Designing a minibinder against a Dactylosporangium HTH deoR-type domain-containing protein

The binder covers a leucine-rich helical surface, edged with charged side chains, on an HTH deoR-type domain-containing protein from Dactylosporangium. It is 85 residues long and meets this target with its third and fourth helices.

Target sequence: MIHELAAQRRQSILELVAQREYATIAEVKAVTGASASTVHRDLAHLAKAGVVRRIRGGVTRAAKPVEAVAELRNRLVSLPRVLDRGDLAAVHRLLTQALLACERLRR

Starting binder: DFRRDLRRAFRRFKRRVRRADDPDDVRRALRDFGRDLRRLKRRYGDEYLIAILKALYAAGVEAFEKYGDLDVLEEFLEIARRLFA

In silico complex, binder last:
Amino acid sequence: MIHELAAQRRQSILELVAQREYATIAEVKAVTGASASTVHRDLAHLAKAGVVRRIRGGVTRAAKPVEAVAELRNRLVSLPRVLDRGDLAAVHRLLTQALLACERLRR
Amino acid sequence: DFRRDLRRAFRRFKRRVRRADDPDDVRRALRDFGRDLRRLKRRYGDEYLIAILKALYAAGVEAFEKYGDLDVLEEFLEIARRLFA
């Protein structure tokens, strides 16, 4: 019972954030029917699991870990050098590889 | 001419990023800049594609410095991909 209630509550938070991209603490309390301390605990749990991101006054959909996004951006650091060579095939390969990596992060 | 039109489009983009309040503002600024770049490619021809891609990369750097999340990066990559079409 108690485990199922927490899971249901956390699922409701995930559905709210997925639909809206952002939710205030008040909106989370309204959807869950939970106390402020329970909401903060749930958000800490979900944030630690990497599925939401806490922000001022609320919660938003998590991007993938900051390190993974930074790694993806690092794949593109060589773009200026490739562009200076006029190597459009290499540009296309870098962009394609970056898009594939981006799609993997979305999963 | 091409360079003047490109500089004008890039300045509009930079103002919108500077004024942006959230990642969606930056994404929209990128999307609109992408449309400007496609128009320039159509008007002036494919020999300008390298210059257009360099400008897009510079715009990406500006955008990522303000909101460097996956949504902004994905928008940048889609714009770049469409310029090859």
């Amino acid at each position: 019972m108690i485990h199922e209630l927490a899971a249901q509550r956390r699922q409701s938070i995930l559905e709210l954030v997925a639909q809206r991209e952002y939710a205030t603490i008040a909106e989370v309390k309204a959807v869950t029917g939970a106390s402020a301390s329970t909401v903060h605990r749930d958000l800490a749990h979900l944030a630690k699991a990497g599925v939401v991101r806490r922000i001022r006054g609320g919660v938003t959909r998590a991007a993938k870990p900051v390190e993974a996004v930074a790694e993806l951006r690092n794949r593109l650091v060589s773009l200026p050098r490739v562009l200076d060579r006029g190597d459009l095939a290499a540009v296309h390969r870098l962009l394609t590889q970056a898009l594939l990596a981006c799609e993997r992060l979305r999963r | 001419d091409f360079r003047r039109d490109l500089r004008r489009a890039f300045r509009r983009f930079k103002r919108r990023v500077r004024r942006a309040d959230d990642p969606d503002d930056v994404r929209r600024a990128l999307r609109d800049f992408g449309r400007d770049l496609r128009r320039l490619k159509r008007r002036y021809g494919d020999e300008y594609l390298i210059a257009i891609l360099k400008a897009l990369y510079a715009a990406g750097v500006e955008a990522f410095e303000k909101y460097g999340d996956l949504d902004v990066l994905e928008e940048f990559l889609e714009i770049a991909r469409r310029l090859f079409a």

Every structure and binding outcome here comes from computation, not experiment. Each variant makes changes to the best design so far, initially the starting binder.

1. Q: What follows from Asp69→Gln + Leu70→Met + Phe76→Val? Binder Leu70 rests against target Cys102, Leu105 and Arg106; binder Asp69, in a loop, grazes target Val69, and Phe76 grazes target Leu76 and Leu79. A: A large predicted loss. The binder cannot be placed reliably, so contacts offer no explanation.

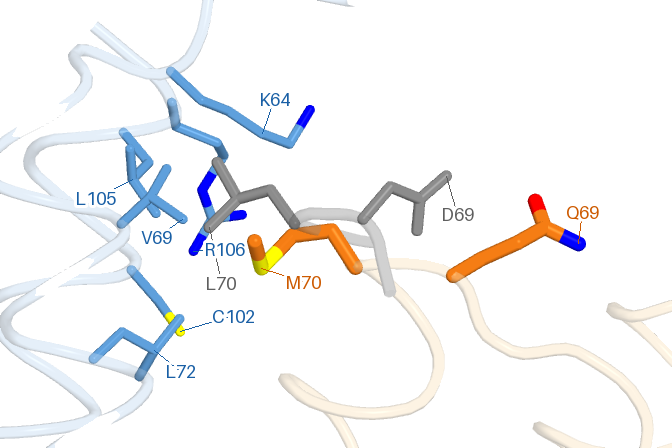
Leu70→Met and Asp69→Gln, with old side chains gray, new ones orange, and target residues including Val69, Cys102 and Leu105 blue. Throughout, dashed lines are the polar contacts of just the one model drawn; the text follows the consensus of the predictions, so the two can differ.

2. Q: How does Leu49→Trp + Glu78→Val fare? Leu49, in binder helix 3, touches target Leu88; Glu78, in helix 4, touches target Leu99. A: It greatly underperforms in silico. Tryptophan still meets Leu88, but valine only skims Leu99, and binder Phe84 loses Leu88. The bulky indole may crowd that end of the interface.

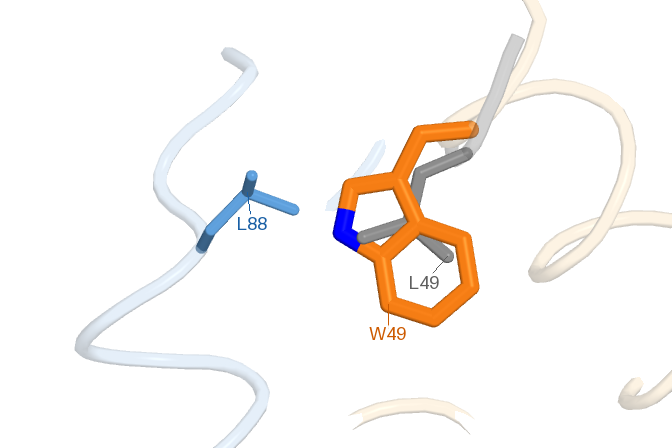
Leu49→Trp beside target Leu88.

3. Q: What about Asp71→Trp + Leu77→Gly? In binder helix 4, Asp71 forms a salt bridge with target Arg106, and Leu77 lies against target Leu76, Ala98 and Leu99. A: The pair is computed to be strongly unfavorable, with no dependable bound structure. Glycine probably leaves a hydrophobic gap, though the missing charge could also matter.

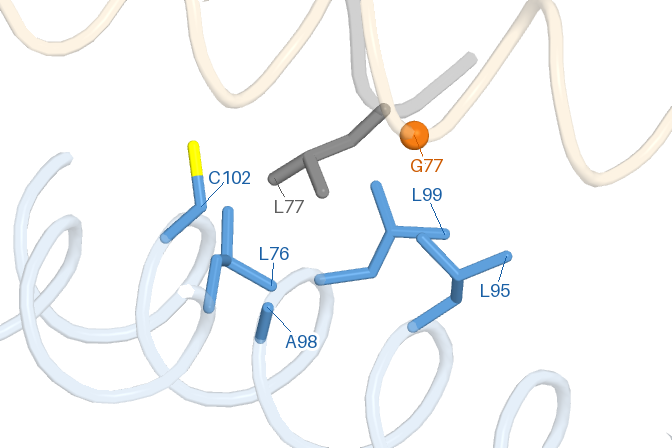
Leu77→Gly, overlaid on the earlier design's pose, with target Leu76, Ala98 and Leu99.

4. Q: What does Glu74→Asp + Phe84→Ser do? Binder Glu74 touches target Cys102 and pairs with Arg106; Phe84, near the binder's end, meets target Leu88, Val91, His92 and Leu95. A: It brings a large predicted loss and an uncertain placement. Small, polar serine presumably cannot cover the ring's largely hydrophobic patch.

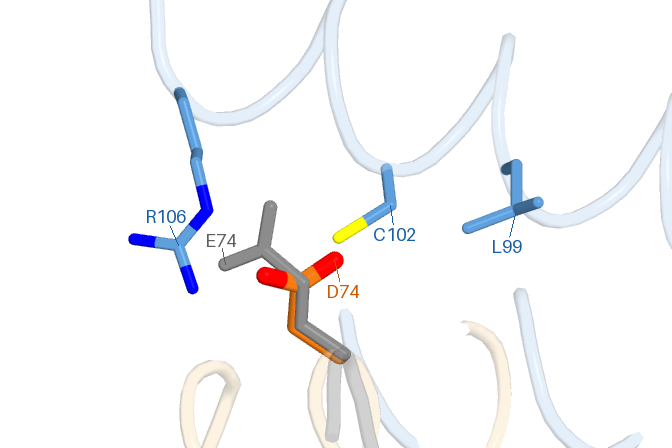
Glu74→Asp with target Leu99, Cys102 and Arg106.

5. Q: How does Lys54→Gln + Leu70→Gly + Leu73→Phe compare? Binder Lys54 touches target Leu83 and bridges to Asp84. Binder Leu70 meets target Cys102, Leu105 and Arg106, and Leu73 meets target Leu72 and Arg73. A: It underperforms heavily in silico, and no clear arrangement emerges. Removing both a salt bridge and a hydrophobic side chain is a plausible cause.

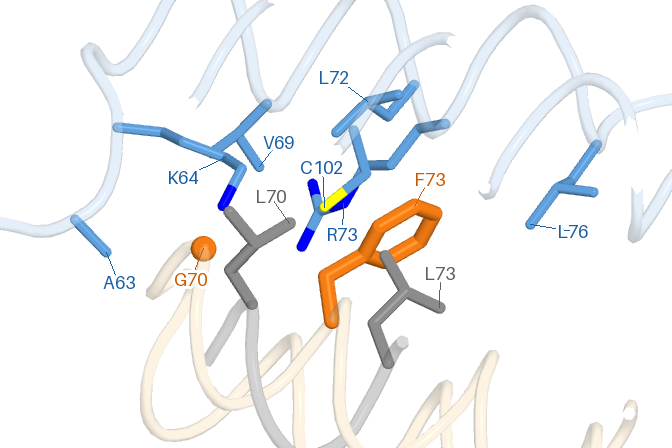
Leu70→Gly and Leu73→Phe near target Leu72, Arg73 and Cys102.

6. Q: What happens with Glu74→Val + Phe84→Thr? The binder's glutamate contacts target Cys102 and Arg106, and its phenylalanine covers target Leu88, Val91, His92 and Leu95. A: The predicted loss is large. Valine keeps both neighbors without the salt bridge, while threonine only brushes Val91, His92 and Leu95. Reduced coverage may be responsible, and both β-branched replacements suit helices poorly.

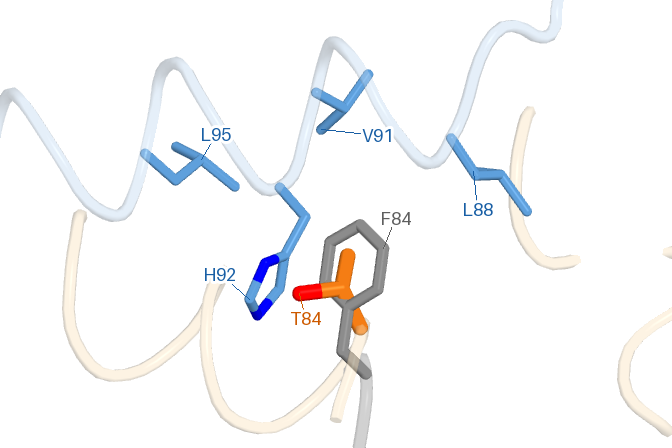
Phe84→Thr facing target Leu88, Val91, His92 and Leu95.

7. Q: What about Pro23→Glu + Leu73→Ile? Pro23, in binder helix 2, has no lasting target contact; Leu73, in helix 4, meets target Leu72 and Arg73. A: A predicted gain, and both changes carry forward. Isoleucine keeps those neighbors, glutamate grazes target Arg54, and binder Phe64 gains contact with target Leu76. The hydrophobic fit may improve, but neither change is tested alone.

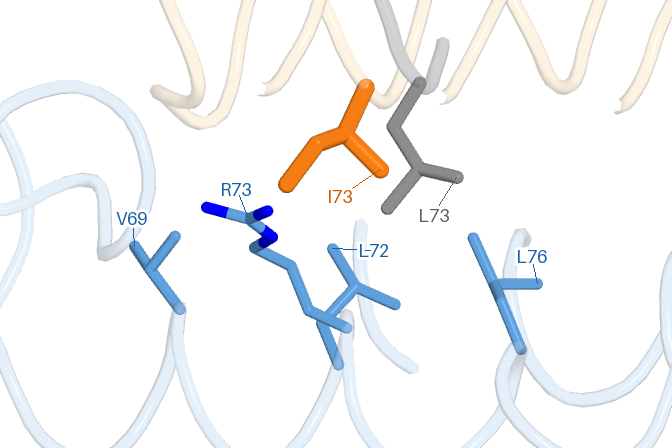
Leu73→Ile with target Leu72, Arg73 and Leu76.

8. Q: How does Glu23→Arg + Tyr57→Arg + Leu70→Pro fare? Binder Glu23 grazes target Arg54, Tyr57 covers target Leu79 and Pro80, and Leu70 meets target Cys102, Leu105 and Arg106. A: The variant is computed to be highly unfavorable and has no reliable placement. Proline may distort helix 4, and arginine may suit the nonpolar patch poorly.

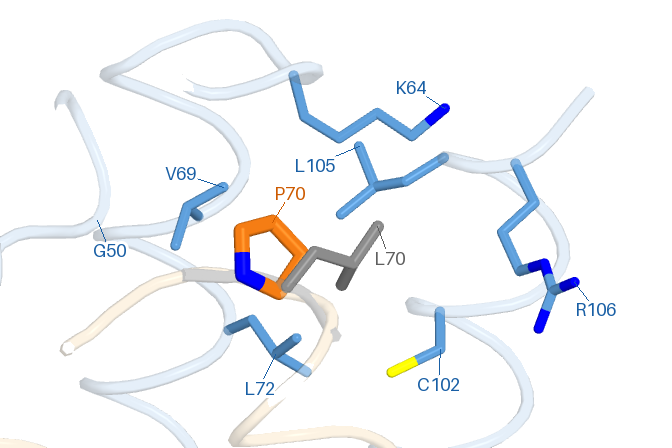
Leu70→Pro, overlaid on the earlier design's pose, near target Cys102, Leu105 and Arg106.

9. Q: What follows from Ile50→Tyr + Leu77→Val? Binder Ile50 sits against target Leu83, Gly86 and Leu88, and binder Leu77 against target Leu76, Ala98 and Leu99. A: A large predicted loss, with the bound geometry unresolved. Tyrosine could be too bulky, or valine too short.

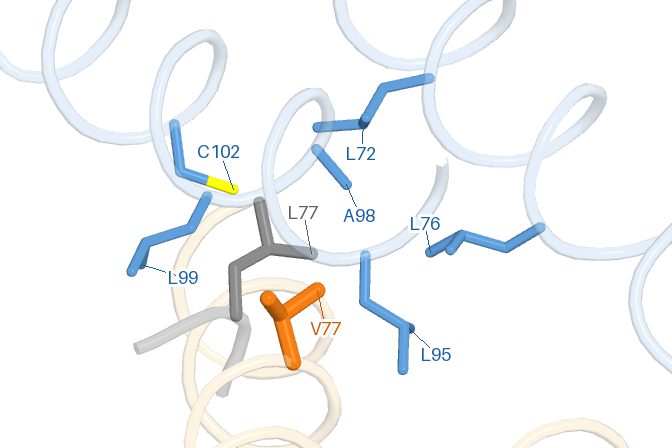
Leu77→Val among target Leu76, Ala98 and Leu99.

10. Q: What does Tyr57→His + Phe64→Asp + Glu74→Trp do? Binder Tyr57 covers target Leu79 and Pro80, Phe64 touches target Leu76, and Glu74 meets target Cys102 and bridges to Arg106. A: It outperforms the best design so far in silico and replaces it. Histidine and tryptophan keep their predecessors' neighbors, while aspartate forms a salt bridge with target Arg73. The binder shifts: its Phe76 trades target Leu76 for Leu79 and Leu95, its Glu78 and Phe84 loosen from target Leu99 and Leu95 respectively, and its Arg27 nears the like-charged target Arg106. The new charge pair and broad indole may outweigh these costs; evidently the Glu74 salt bridge is dispensable here.

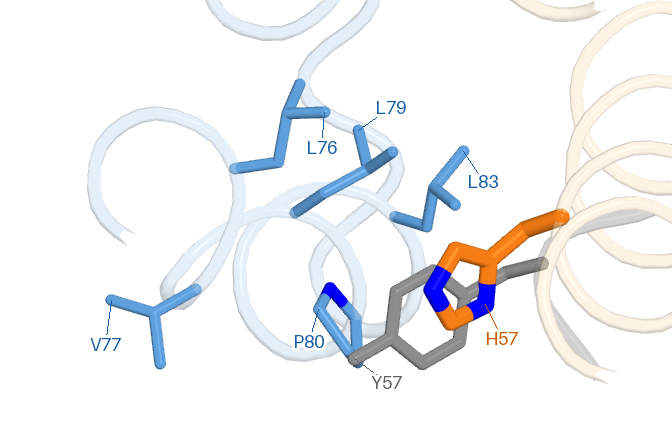
Tyr57→His beside target Leu79, Pro80 and Leu83.

11. Q: How does Leu53→Pro + Asp64→Leu + Ala80→Lys compare? Binder Leu53 touches target Leu83, Asp64 pairs with target Arg73, and Ala80 meets target Leu95. A: It is computed to be strongly unfavorable, leaving the placement in doubt. Proline within helix 3, a lost salt bridge and a charge facing leucine are all possible causes.

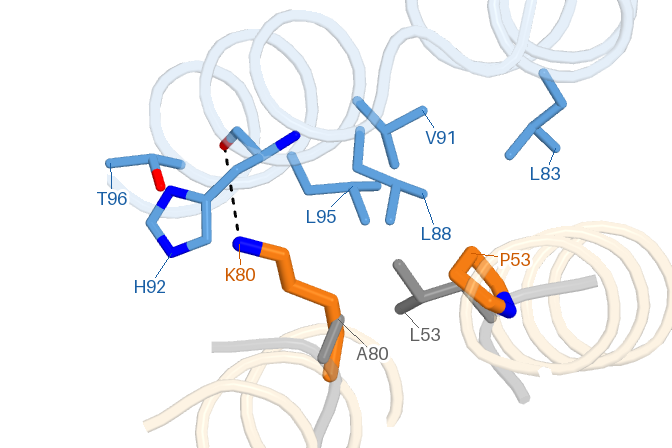
Ala80→Lys and Leu53→Pro with target Leu83, Leu88 and Leu95.

12. Q: What happens with Asp24→Arg + Arg81→Leu? Asp24, in binder helix 2, makes no persistent target contact; Arg81, in helix 4, touches target Leu99. A: The pair is computed to be favorable and is kept. The new leucine reaches target His92, Leu95 and Leu99, and binder Leu77 gains target Leu95. Binder Arg24 stays unengaged, so wider hydrophobic coverage is the likelier reason, although the changes are not separated.

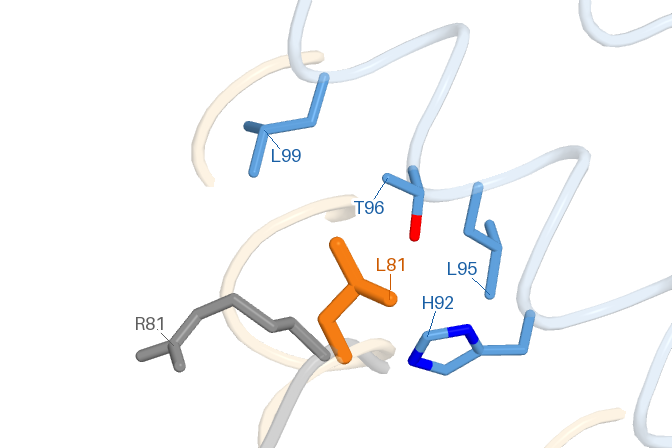
Arg81→Leu facing target His92, Leu95 and Leu99.

13. Q: What about Lys54→Leu + Phe84→Ile? Binder Lys54 touches target Leu83 and pairs with Asp84; binder Phe84 covers target Leu88, Val91 and His92. A: A predicted loss. Leucine meets target Pro80 and Leu83 without a salt bridge, and isoleucine only skims target Val91, His92 and Leu95. Binder Ile50 trades target Gly86 for Leu83, while binder Phe76 and Leu81 lose target Leu95 and His92 respectively. Hydrophobicity alone seems not to replace charge pairing or ring shape.

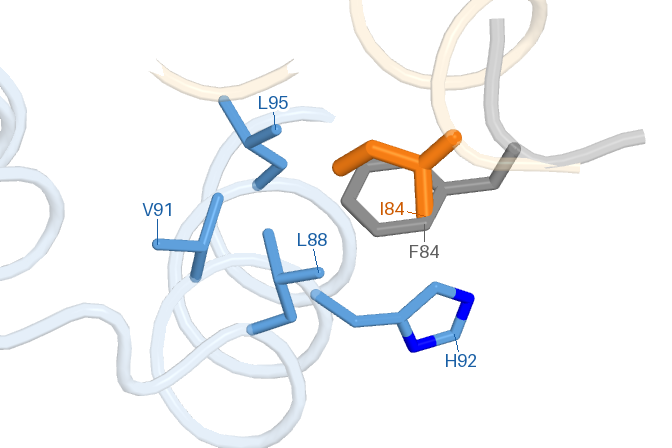
Phe84→Ile with target Leu88, Val91, His92 and Leu95.

14. Q: How does Leu49→Pro + Lys54→Asp + Glu78→Asp fare? Binder Leu49 meets target Leu88, Lys54 engages target Leu83 and Asp84, and Glu78 grazes target Leu99. A: It underperforms by a wide margin in silico, without a trustworthy bound model. Proline may disturb helix 3, and binder Asp54 may repel target Asp84.

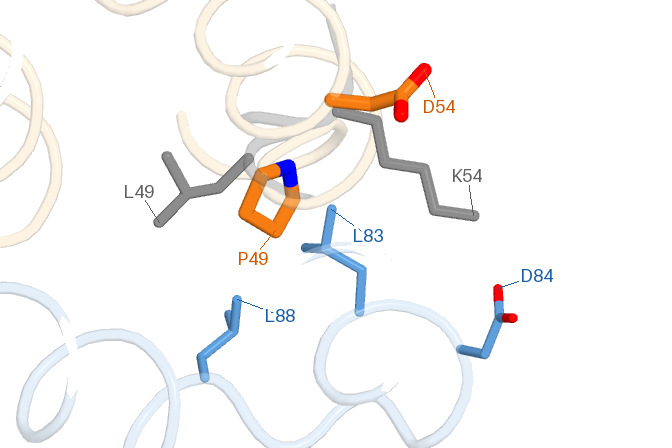
Lys54→Asp and Leu49→Pro near target Leu83, Asp84 and Leu88.

15. Q: What follows from Lys54→Glu + His57→Val + Leu70→Ser? Binder Lys54 pairs with target Asp84; His57 covers target Leu79, Pro80 and Leu83; and Leu70 meets target Lys64, Cys102, Leu105 and Arg106. A: The predicted loss is large and the binder's position uncertain. Charge repulsion and reduced nonpolar coverage could both contribute.

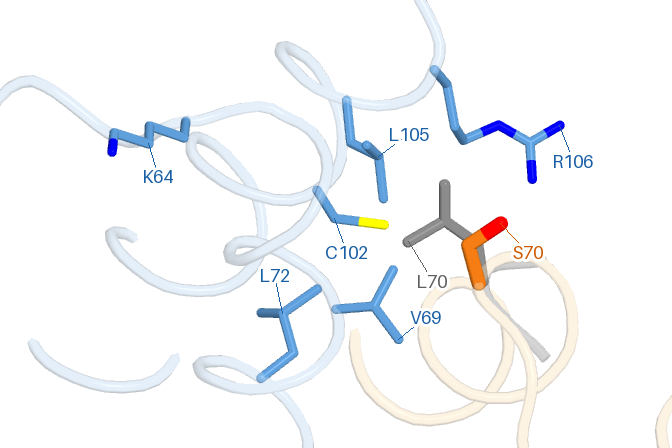
Leu70→Ser beside target Lys64, Cys102, Leu105 and Arg106.

16. Q: What does Leu77→Ile + Phe84→Glu do? Binder Leu77 nestles among target Leu76, Leu95, Ala98, Leu99 and Cys102; binder Phe84 covers target Leu88, Val91 and His92. A: It is computed to be highly unfavorable. Isoleucine loses Cys102, and glutamate hydrogen-bonds to the side chain and backbone of His92 but leaves Leu88 and Val91. Binder Phe76 loses target Leu95, and Leu81 loses target His92. The hydrogen bonds apparently cannot make up for the lost packing.

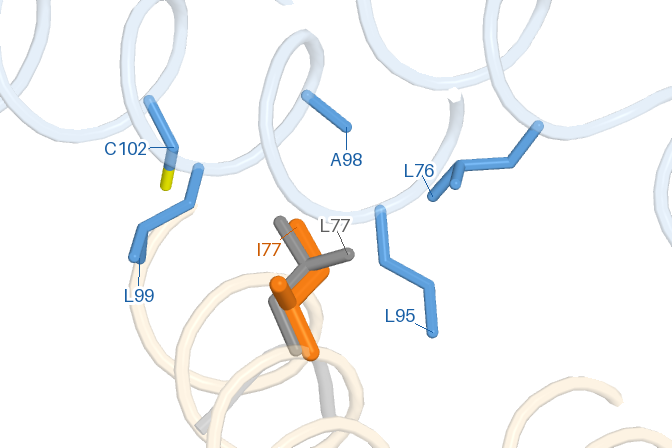
Leu77→Ile among target Leu76, Leu95, Ala98, Leu99 and Cys102.

The overall best is variant 12, a large predicted gain over the start, with a confidently modelled interface. It carries Pro23→Glu + Asp24→Arg + Tyr57→His + Phe64→Asp + Leu73→Ile + Glu74→Trp + Arg81→Leu.

Final binder: DFRRDLRRAFRRFKRRVRRADDERDVRRALRDFGRDLRRLKRRYGDEYLIAILKALHAAGVEADEKYGDLDVIWEFLEIALRLFA

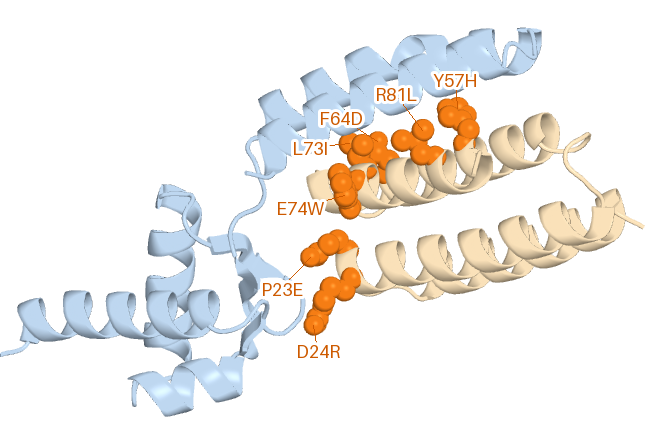
The final complex, with the target pale blue, the binder pale orange, and side chains that differ from the start as orange spheres.

Because changes always come in groups, preferences at single positions are inferences. The predictions favor a hydrophobic face on binder helix 4: Leu70 against target Cys102 and Leu105, Leu77 and Leu81 around target Leu95 and Leu99, and the Phe84 ring over target Leu88, Val91 and His92. The binder's Ile73, aromatic Trp74 and Phe76, and small Ala80 complete that face. On helix 3, they favor aliphatic side chains at 49, 50 and 53 near target Leu83 and Leu88, and a ring at 57 over target Leu79 and Pro80. Complementary charges line the edge, with binder Lys54, Asp64 and Asp71 facing target Asp84, Arg73 and Arg106 respectively. The predictions disfavor variants that replace binder Leu70, Leu77 or Phe84, remove or reverse the charge at 54, or put proline or glycine into the contacting helices.